Client: The binder covers a patch of glutaredoxin made of loops and helices, where hydrophobic side chains mix with polar and charged ones.

The target sequence is: MTQNDVMIYSLSTCSHCKSTKRLLNECSVAYDFVDVDLTTGDERKAILDDIKKINPNCTFPTIKINDRVIVGYKEQEIREALGIS

The starting antibody Fv is: VH: DVQLQESGPSLVKPSQTLSLTCSVTGDTSGIWFWSWIRKFPGNRLEYMGYVFFNGYAFYNPSLKSRISITRDTSKNQYYLDLNSVTTEDTATYYCANLDLDYWGQGTLVTVSA VL: DIVLTQSPATLSVTPGNSVSLSCRASQSIDNRLHWYQQKSHESPRLLIKYASTLESGIPSRFRGRGRGTRFRLSINSVETEDFGMYFCQQSTEFPFTFGGGTKLEIK

Here is the predicted structure of the unmutated complex.
Amino acid sequence: MTQNDVMIYSLSTCSHCKSTKRLLNECSVAYDFVDVDLTTGDERKAILDDIKKINPNCTFPTIKINDRVIVGYKEQEIREALGIS
Amino acid sequence: DVQLQESGPSLVKPSQTLSLTCSVTGDTSGIWFWSWIRKFPGNRLEYMGYVFFNGYAFYNPSLKSRISITRDTSKNQYYLDLNSVTTEDTATYYCANLDLDYWGQGTLVTVSA
Amino acid sequence: DIVLTQSPATLSVTPGNSVSLSCRASQSIDNRLHWYQQKSHESPRLLIKYASTLESGIPSRFRGRGRGTRFRLSINSVETEDFGMYFCQQSTEFPFTFGGGTKLEIK
Repeated sequence: MTQNDVMIYSLSTCSHCKSTKRLLNECSVAYDFVDVDLTTGDERKAILDDIKKINPNCTFPTIKINDRVIVGYKEQEIREALGIS
Repeated sequence: DVQLQESGPSLVKPSQTLSLTCSVTGDTSGIWFWSWIRKFPGNRLEYMGYVFFNGYAFYNPSLKSRISITRDTSKNQYYLDLNSVTTEDTATYYCANLDLDYWGQGTLVTVSA
Repeated sequence: DIVLTQSPATLSVTPGNSVSLSCRASQSIDNRLHWYQQKSHESPRLLIKYASTLESGIPSRFRGRGRGTRFRLSINSVETEDFGMYFCQQSTEFPFTFGGGTKLEIK
């Protein structure tokens, strides 16, 4: 079984973020995520700084699959990065 | 320090659009989300929605398509539009940050014929 | 939506005595419960975040505790400046709902 390191930077209220999580759940793909709107203080600042390094516009979702970054809910790109169809 | 100040009409007629402005001054570094809250007669508070600094806005489903929250970063202003108001929208309206540790003074808006 | 139920609705106390206010959530919100004070003609003021963390500048006579669905705000030796409304609020899932409030008044 191929292991992927998947992180979703999201907002809990964002529909495209929910779509990303739903896709990964339906495909039984393990992932980590952070809902930035549910963080606060220094943690939020650190997370936003990290997002800006890989997506300067700081838009959601920002999806990191191993070393690949996908900005926005792009189902086909996500499937390709995960090696699924 | 951050200061928020609501401005707009104190009286709005039913079926009209309630439009409010939140003017923000001071050091806003570290604040990326801005919100609107209202307090009804009888002390019920409602979180109406928020806007992220890049313009993404999110709304309480109870307000559905009636609400719009927008921003003008060049003016440090955030806006609330609530359309098709009724007397049940009479409340004190506050702007705040997402985490609700900075609040404006509040502005009473009465919806009456 | 997550419903927060505060009790009692009104709490009368003589200054110098201690009180405890209750907030109950309709589902687990872990520790993501915050307490606000609102005095007449003022904006709400954050007292306690994440159930038990005292906000900077808030007197140590205020204490919060709880986790899951049951939360309490305690005020040791109530002072005259403490009278007003107290609200709980959850930040687990949007919309971030508020309790109905407890009015703390002089006995």

Consultant: All structures and binding outcomes here are computed predictions, not measurements. H: and L: mark the binder's heavy and light chains, and unprefixed residues are the target's. Numbering is sequential along each chain.

Client: Is binding worse or better with H:W32I and H:F52L?

Consultant: Worse, in the prediction. Both original rings rest against L48, and H:F52 also meets F60. The mutant has no reliable pose, but smaller aliphatic side chains may cover this hydrophobic patch less well.

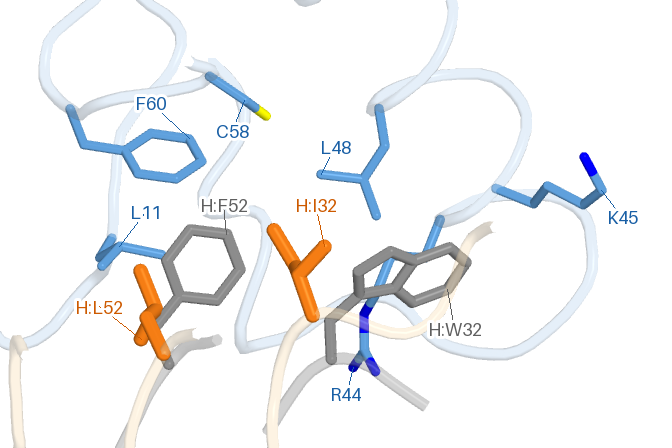
H:F52L and H:W32I near L48 and F60, with old side chains gray, new ones orange and target residues blue. In every panel, a dashed line is a polar contact in that particular model; only those that persist from model to model count as bonds in the text.

Client: Would the H:F53Y, L:E93Q mutant bind better or worse than the starting design?

Consultant: It is predicted to bind better, and becomes the running best. H:Y53 keeps the ring contact with C58, which H:F52 now also touches. Neither L:E93 nor L:Q93 contacts the target steadily, and the mutations' contributions can't be separated.

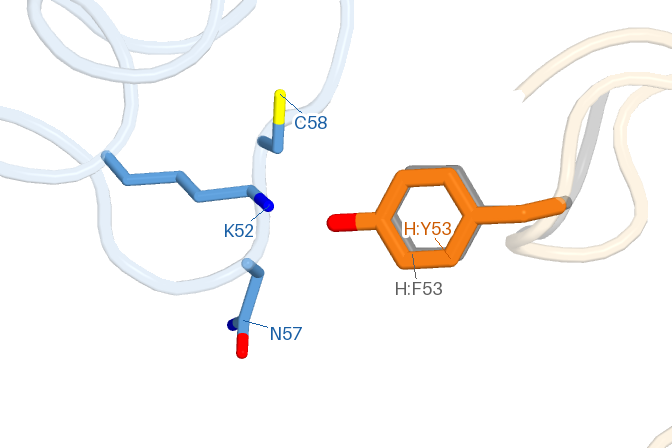
H:F53Y beside K52, N57 and C58.

Client: What's the likely effect of H:Y53G with H:Y56T?

Consultant: Likely a loss in binding. H:Y53 lies against C58 and H:Y56 against T59, while neither replacement holds a contact. Glycine and threonine seem too small to reach this loop.

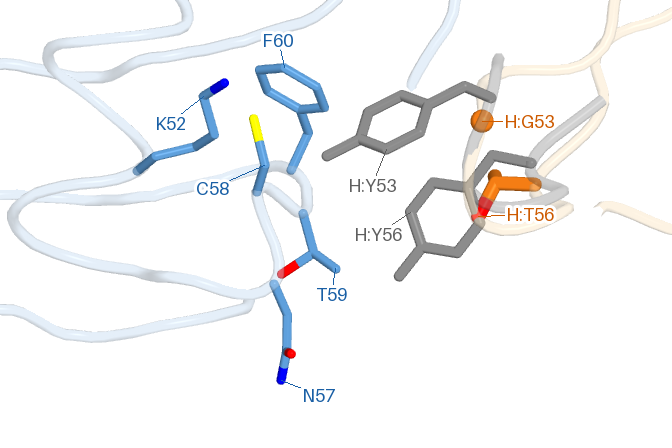
H:Y53G and H:Y56T near C58, T59 and F60.

Client: Tell me whether the H:Y53G, L:R32E mutant gains or loses affinity.

Consultant: It loses a great deal of predicted affinity, and its pose is uncertain. It gives up the ring on C58 and an arginine that hydrogen-bonds to the L38 backbone. The new negative charge may also suit the neighborhood of D37 poorly.

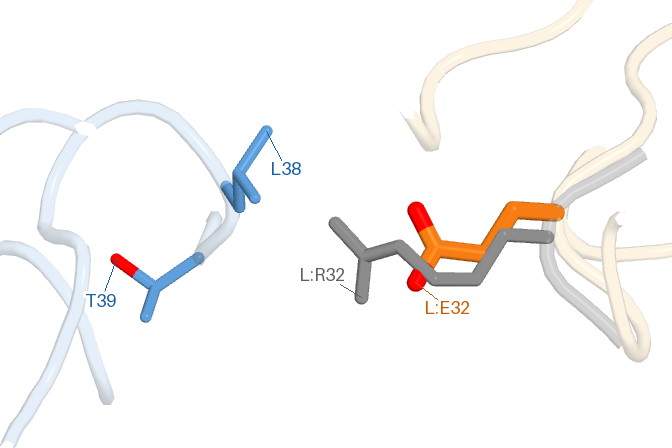
L:R32E beside L38 and T39.

Client: Is binding impaired by H:W32Y with H:Y53W?

Consultant: Yes, modelled binding is impaired. H:W32 touches R44 and L48, whereas tyrosine keeps only L48. H:W53 retains C58 and adds K52, so reaching an extra residue doesn't ensure a net gain.

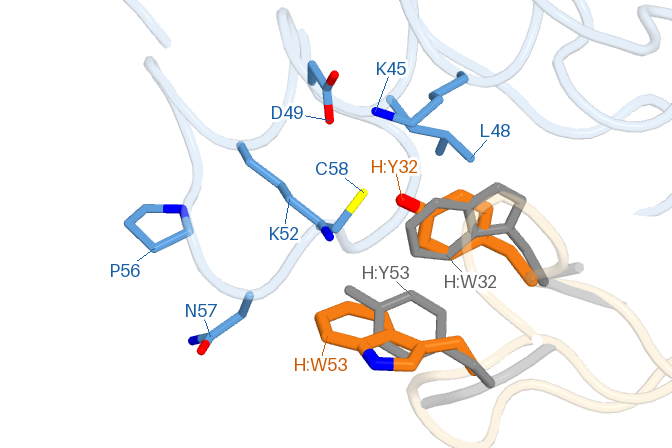
H:W32Y and H:Y53W near L48, K52 and C58.

Client: Is binding worse or better with H:N54L and L:F94M?

Consultant: Far better, by prediction, so both are carried forward. H:N54 hydrogen-bonds to the C58 backbone, while leucine only grazes N57 and C58. L:M94 sits against T13, as phenylalanine does.

Elsewhere, H:Y56 leaves T59, meets L11 and hydrogen-bonds to T13's side chain and backbone, while H:Y50 loses its packing with T13 and H:F58 with L11. This rearrangement may explain the gain, though neither mutation can be credited alone.

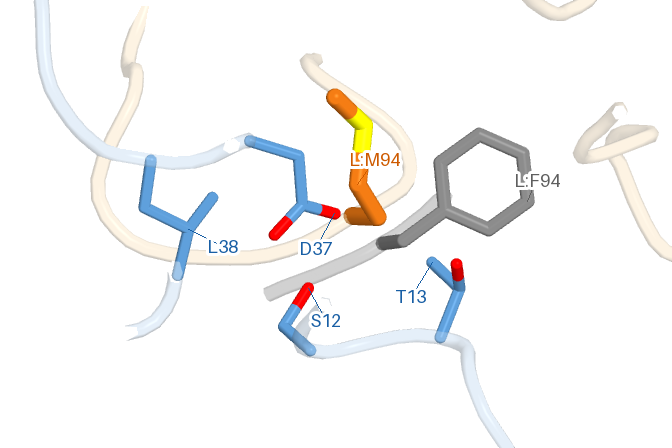
L:F94M near T13, D37 and L38.

Client: Would the H:G30Q, H:F52N mutant bind better or worse than the running best?

Consultant: Far worse, as modelled. H:Q30 reaches K45 where glycine has no steady contact, but H:N52 loses phenylalanine's hold on L48, C58 and F60. Uncovering that hydrophobic cluster probably outweighs the addition.

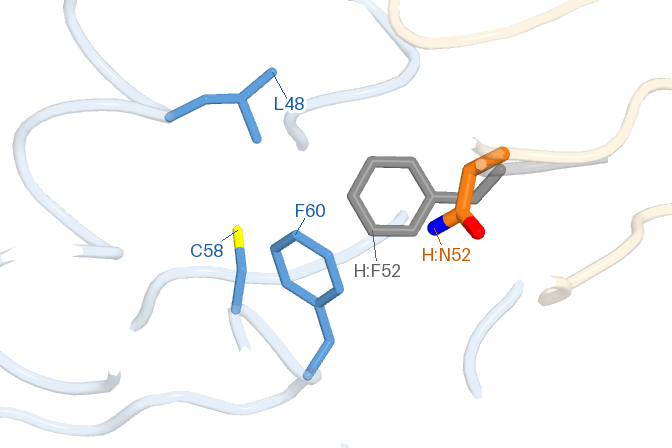
H:F52N facing L48, C58 and F60.

Client: What's the likely effect of H:Y56N with H:F58S?

Consultant: Likely a large loss in binding. H:Y56 covers L11, T13 and C14 and hydrogen-bonds to the latter two, while asparagine keeps only L11. H:S58 stays on T13 and adds a hydrogen bond, but H:Y50 loses its own to that residue. Small polar groups seem poor substitutes for rings here.

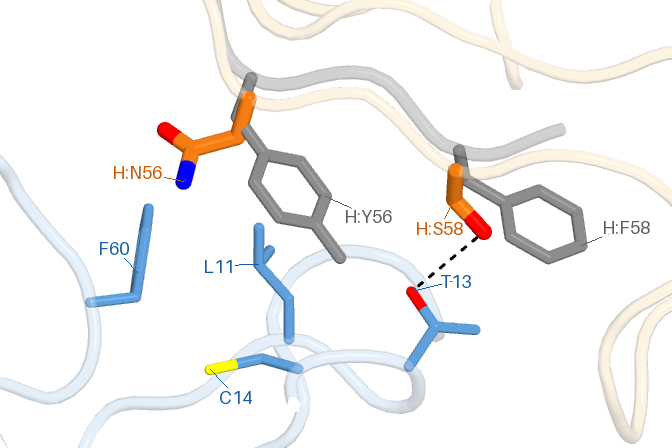
H:Y56N and H:F58S beside L11, T13 and C14.

Client: Does the H:F33I, L:M94T mutant gain or lose affinity?

Consultant: Its predicted affinity falls sharply, and no dependable pose emerges. H:F33 spans L11, V36, D37 and R44, and L:M94 touches T13. Shorter, branched side chains may not fill those spaces.

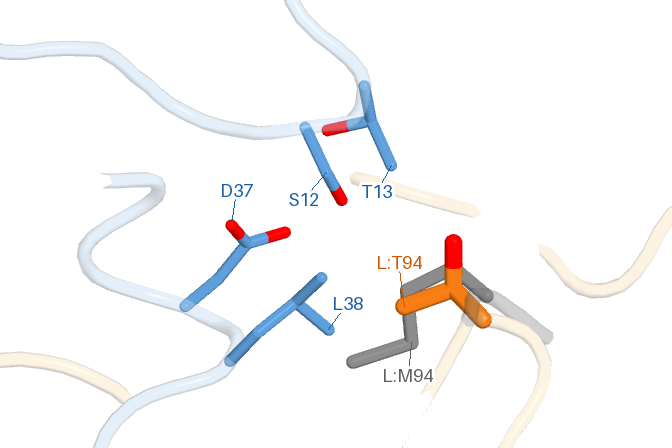
L:M94T near T13, D37 and L38.

Client: Is binding impaired by H:Y56E with H:D99L?

Consultant: Yes, severely in the prediction, and the mutant can't be placed with confidence. H:D99 forms a salt bridge with R44, hydrogen-bonds to the G41 backbone and touches T40. Leucine's side chain can make neither polar interaction, and H:E56 lacks the ring that covers the T13 loop.

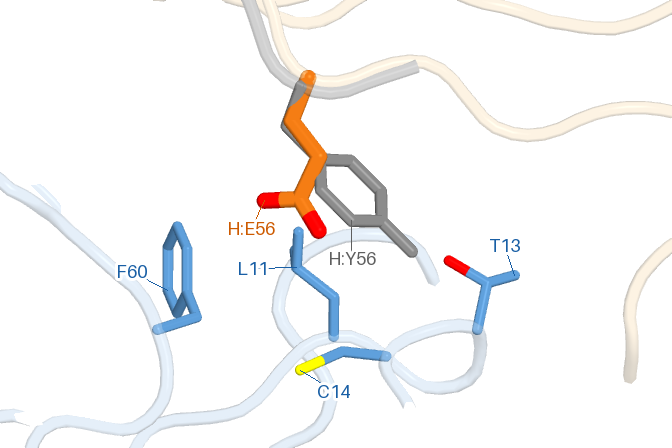
H:Y56E laid onto the earlier design's pose, near L11, T13 and C14.

Client: Is binding worse or better with H:L98P and L:S91N?

Consultant: Much worse, as computed. H:L98 contacts D37 and R44, and proline keeps only R44. L:S91 skims L38, while asparagine skims L38 and T40. These small changes hardly explain the loss, though proline may distort CDR-H3 beside H:D99.

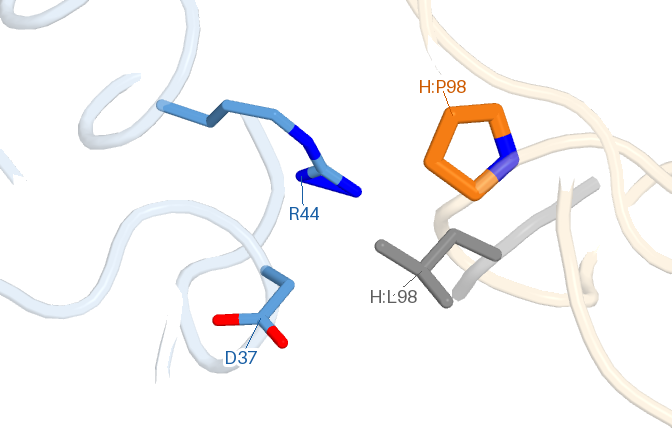
H:L98P beside D37 and R44.

Client: Would the H:W32E, L:R32K mutant bind better or worse than the running best?

Consultant: It is expected to bind better, and both mutations stay. H:W32 lies against K45 and L48, while glutamate keeps L48 and forms a salt bridge with R44. L:K32 loses arginine's hydrogen bond to the L38 backbone and has no lasting contact. An acid plausibly suits this basic helix, although its effect isn't isolated.

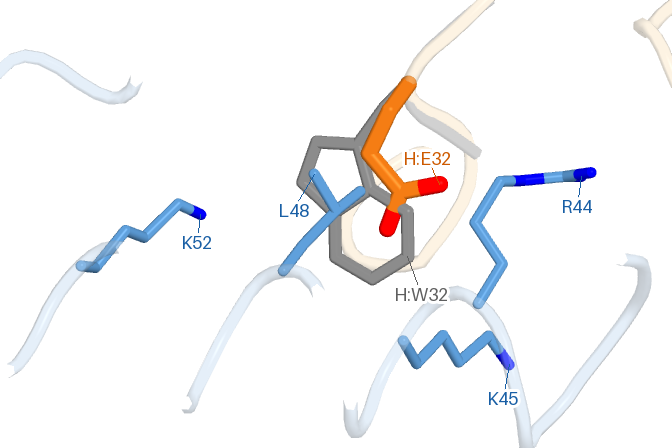
H:W32E near R44, K45, L48 and K52.

Client: What's the likely effect of H:E32I with H:D99H?

Consultant: Likely a steep loss in binding. There is no trustworthy pose to inspect, but both acids that pair with R44 are gone, which suggests that charge matching matters.

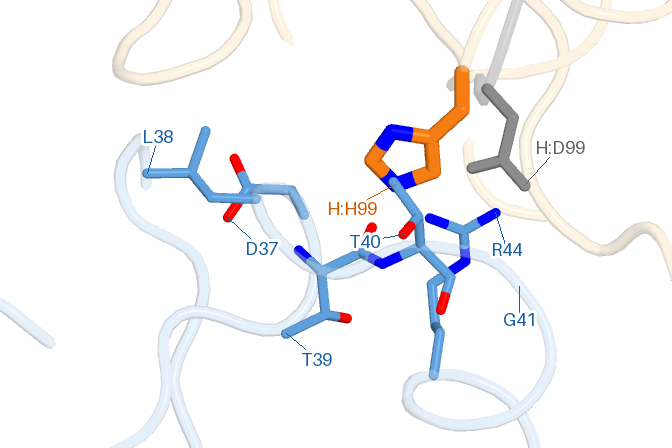
H:D99H laid onto the earlier design's pose, near T40, G41 and R44.

Client: Tell me whether the H:F58N, H:D99T mutant gains or loses affinity.

Consultant: It is predicted to lose affinity heavily, with its pose unresolved. Asparagine removes a ring from T13, and threonine removes a charge from R44. Keeping H:E32 doesn't rescue the combination.

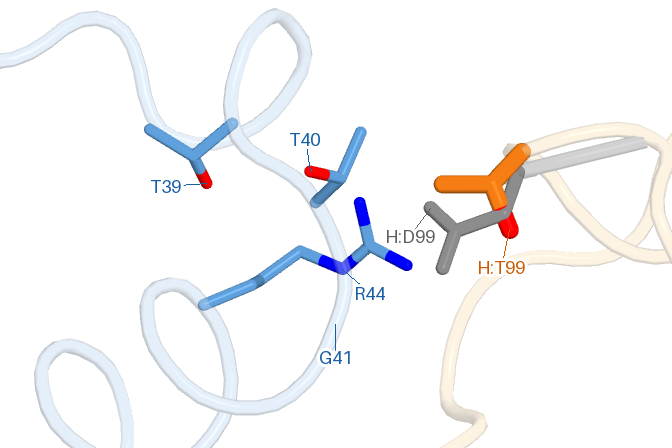
H:D99T laid onto the earlier design's pose, beside T40, G41 and R44.

Client: Is binding impaired by H:Y53Q with H:D99Q?

Consultant: Yes, predicted binding is greatly impaired. In the running best H:Y53 hydrogen-bonds to K52, whereas glutamine merely brushes N57 and C58. H:Q99 keeps T40, loses G41 and trades the R44 salt bridge for a hydrogen bond.

H:Y56 also loses its hydrogen bonds to T13 and C14. Its new contacts with T59 and F60, and a salt bridge from H:E32 to K52, apparently don't compensate.

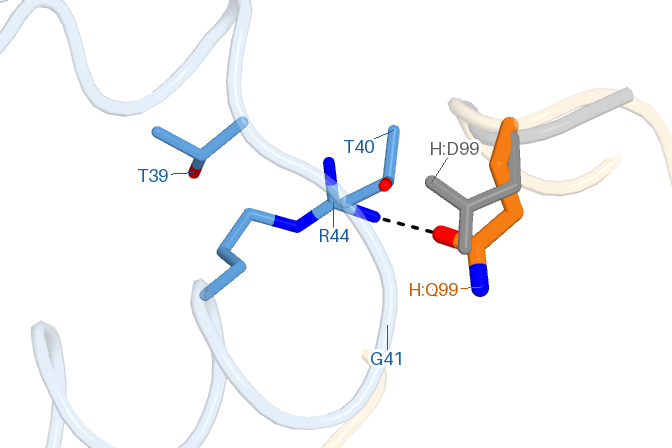
H:D99Q near T40, G41 and R44.

Client: Is binding worse or better with H:E32Q and H:F52Q?

Consultant: Far worse, as modelled. H:Q32 still touches L48 but loses the R44 salt bridge. H:Q52 exchanges packing against L48, C58 and F60 for a hydrogen bond to the C58 backbone, and H:Y53 loses its bond to K52. Neutral amides seem to replace neither the charge nor the ring.

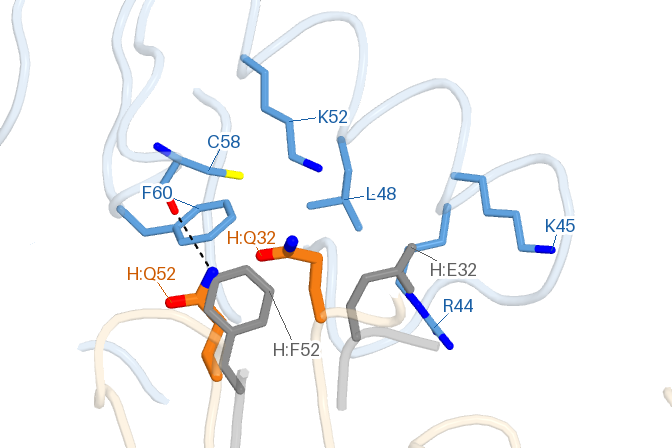
H:F52Q and H:E32Q near R44, L48, C58 and F60.

Client: Would the H:F52A, L:S91M mutant bind better or worse than the running best?

Consultant: Far worse, by prediction. H:A52 no longer holds L48, C58 or F60, and the bond from H:Y53 to K52 disappears. L:M91 only grazes L38 and T40, little more than serine does. The missing ring is the likelier cause.

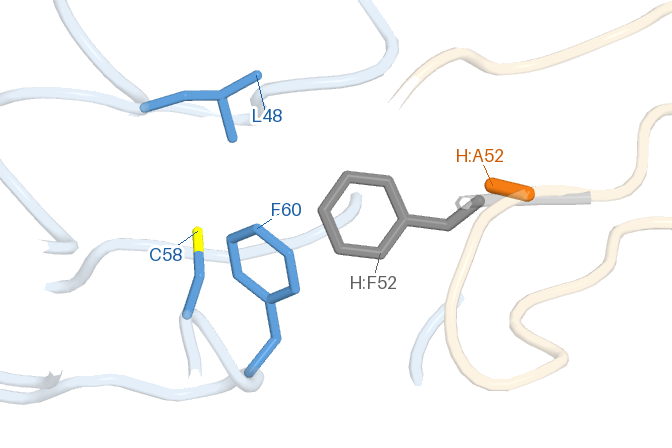
H:F52A facing L48, C58 and F60.

Client: Which design is best overall?

Consultant: The one carrying H:W32E, H:F53Y, H:N54L, L:R32K, L:E93Q and L:F94M. It is predicted to bind far better than the start, with a confidently modelled interface.

Its sequence is: VH: DVQLQESGPSLVKPSQTLSLTCSVTGDTSGIEFWSWIRKFPGNRLEYMGYVFYLGYAFYNPSLKSRISITRDTSKNQYYLDLNSVTTEDTATYYCANLDLDYWGQGTLVTVSA VL: DIVLTQSPATLSVTPGNSVSLSCRASQSIDNKLHWYQQKSHESPRLLIKYASTLESGIPSRFRGRGRGTRFRLSINSVETEDFGMYFCQQSTQMPFTFGGGTKLEIK

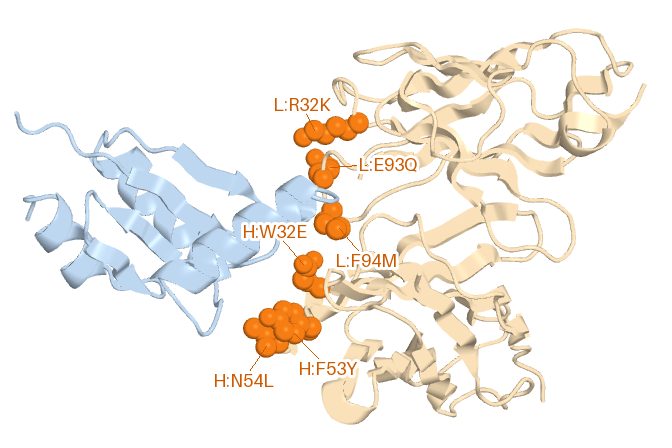
The final complex, with the target pale blue, the binder pale orange and side chains that differ from the start as orange spheres.

Client: What does this target want from a binder?

Consultant: The predictions favor acids at H:E32 and H:D99 around R44, alongside hydrophobic rings: H:F52 against L48, C58 and F60, and H:F33 against L11, V36 and R44. They also favor hydrogen-bonding tyrosines, with H:Y56 on T13 and C14, H:Y53 on K52, and the unvaried H:Y50 on T13 and D37 and L:Y50 on T40. Nonpolar H:F58 and L:M94 cover T13, and H:L98 rests on D37 and R44.

Because the mutations come in pairs, rules for single positions are inferences. Still, the predictions argue against shrinking the contacting rings, removing the charge of H:D99, putting proline beside it, or replacing the basic L:K32 with an acid.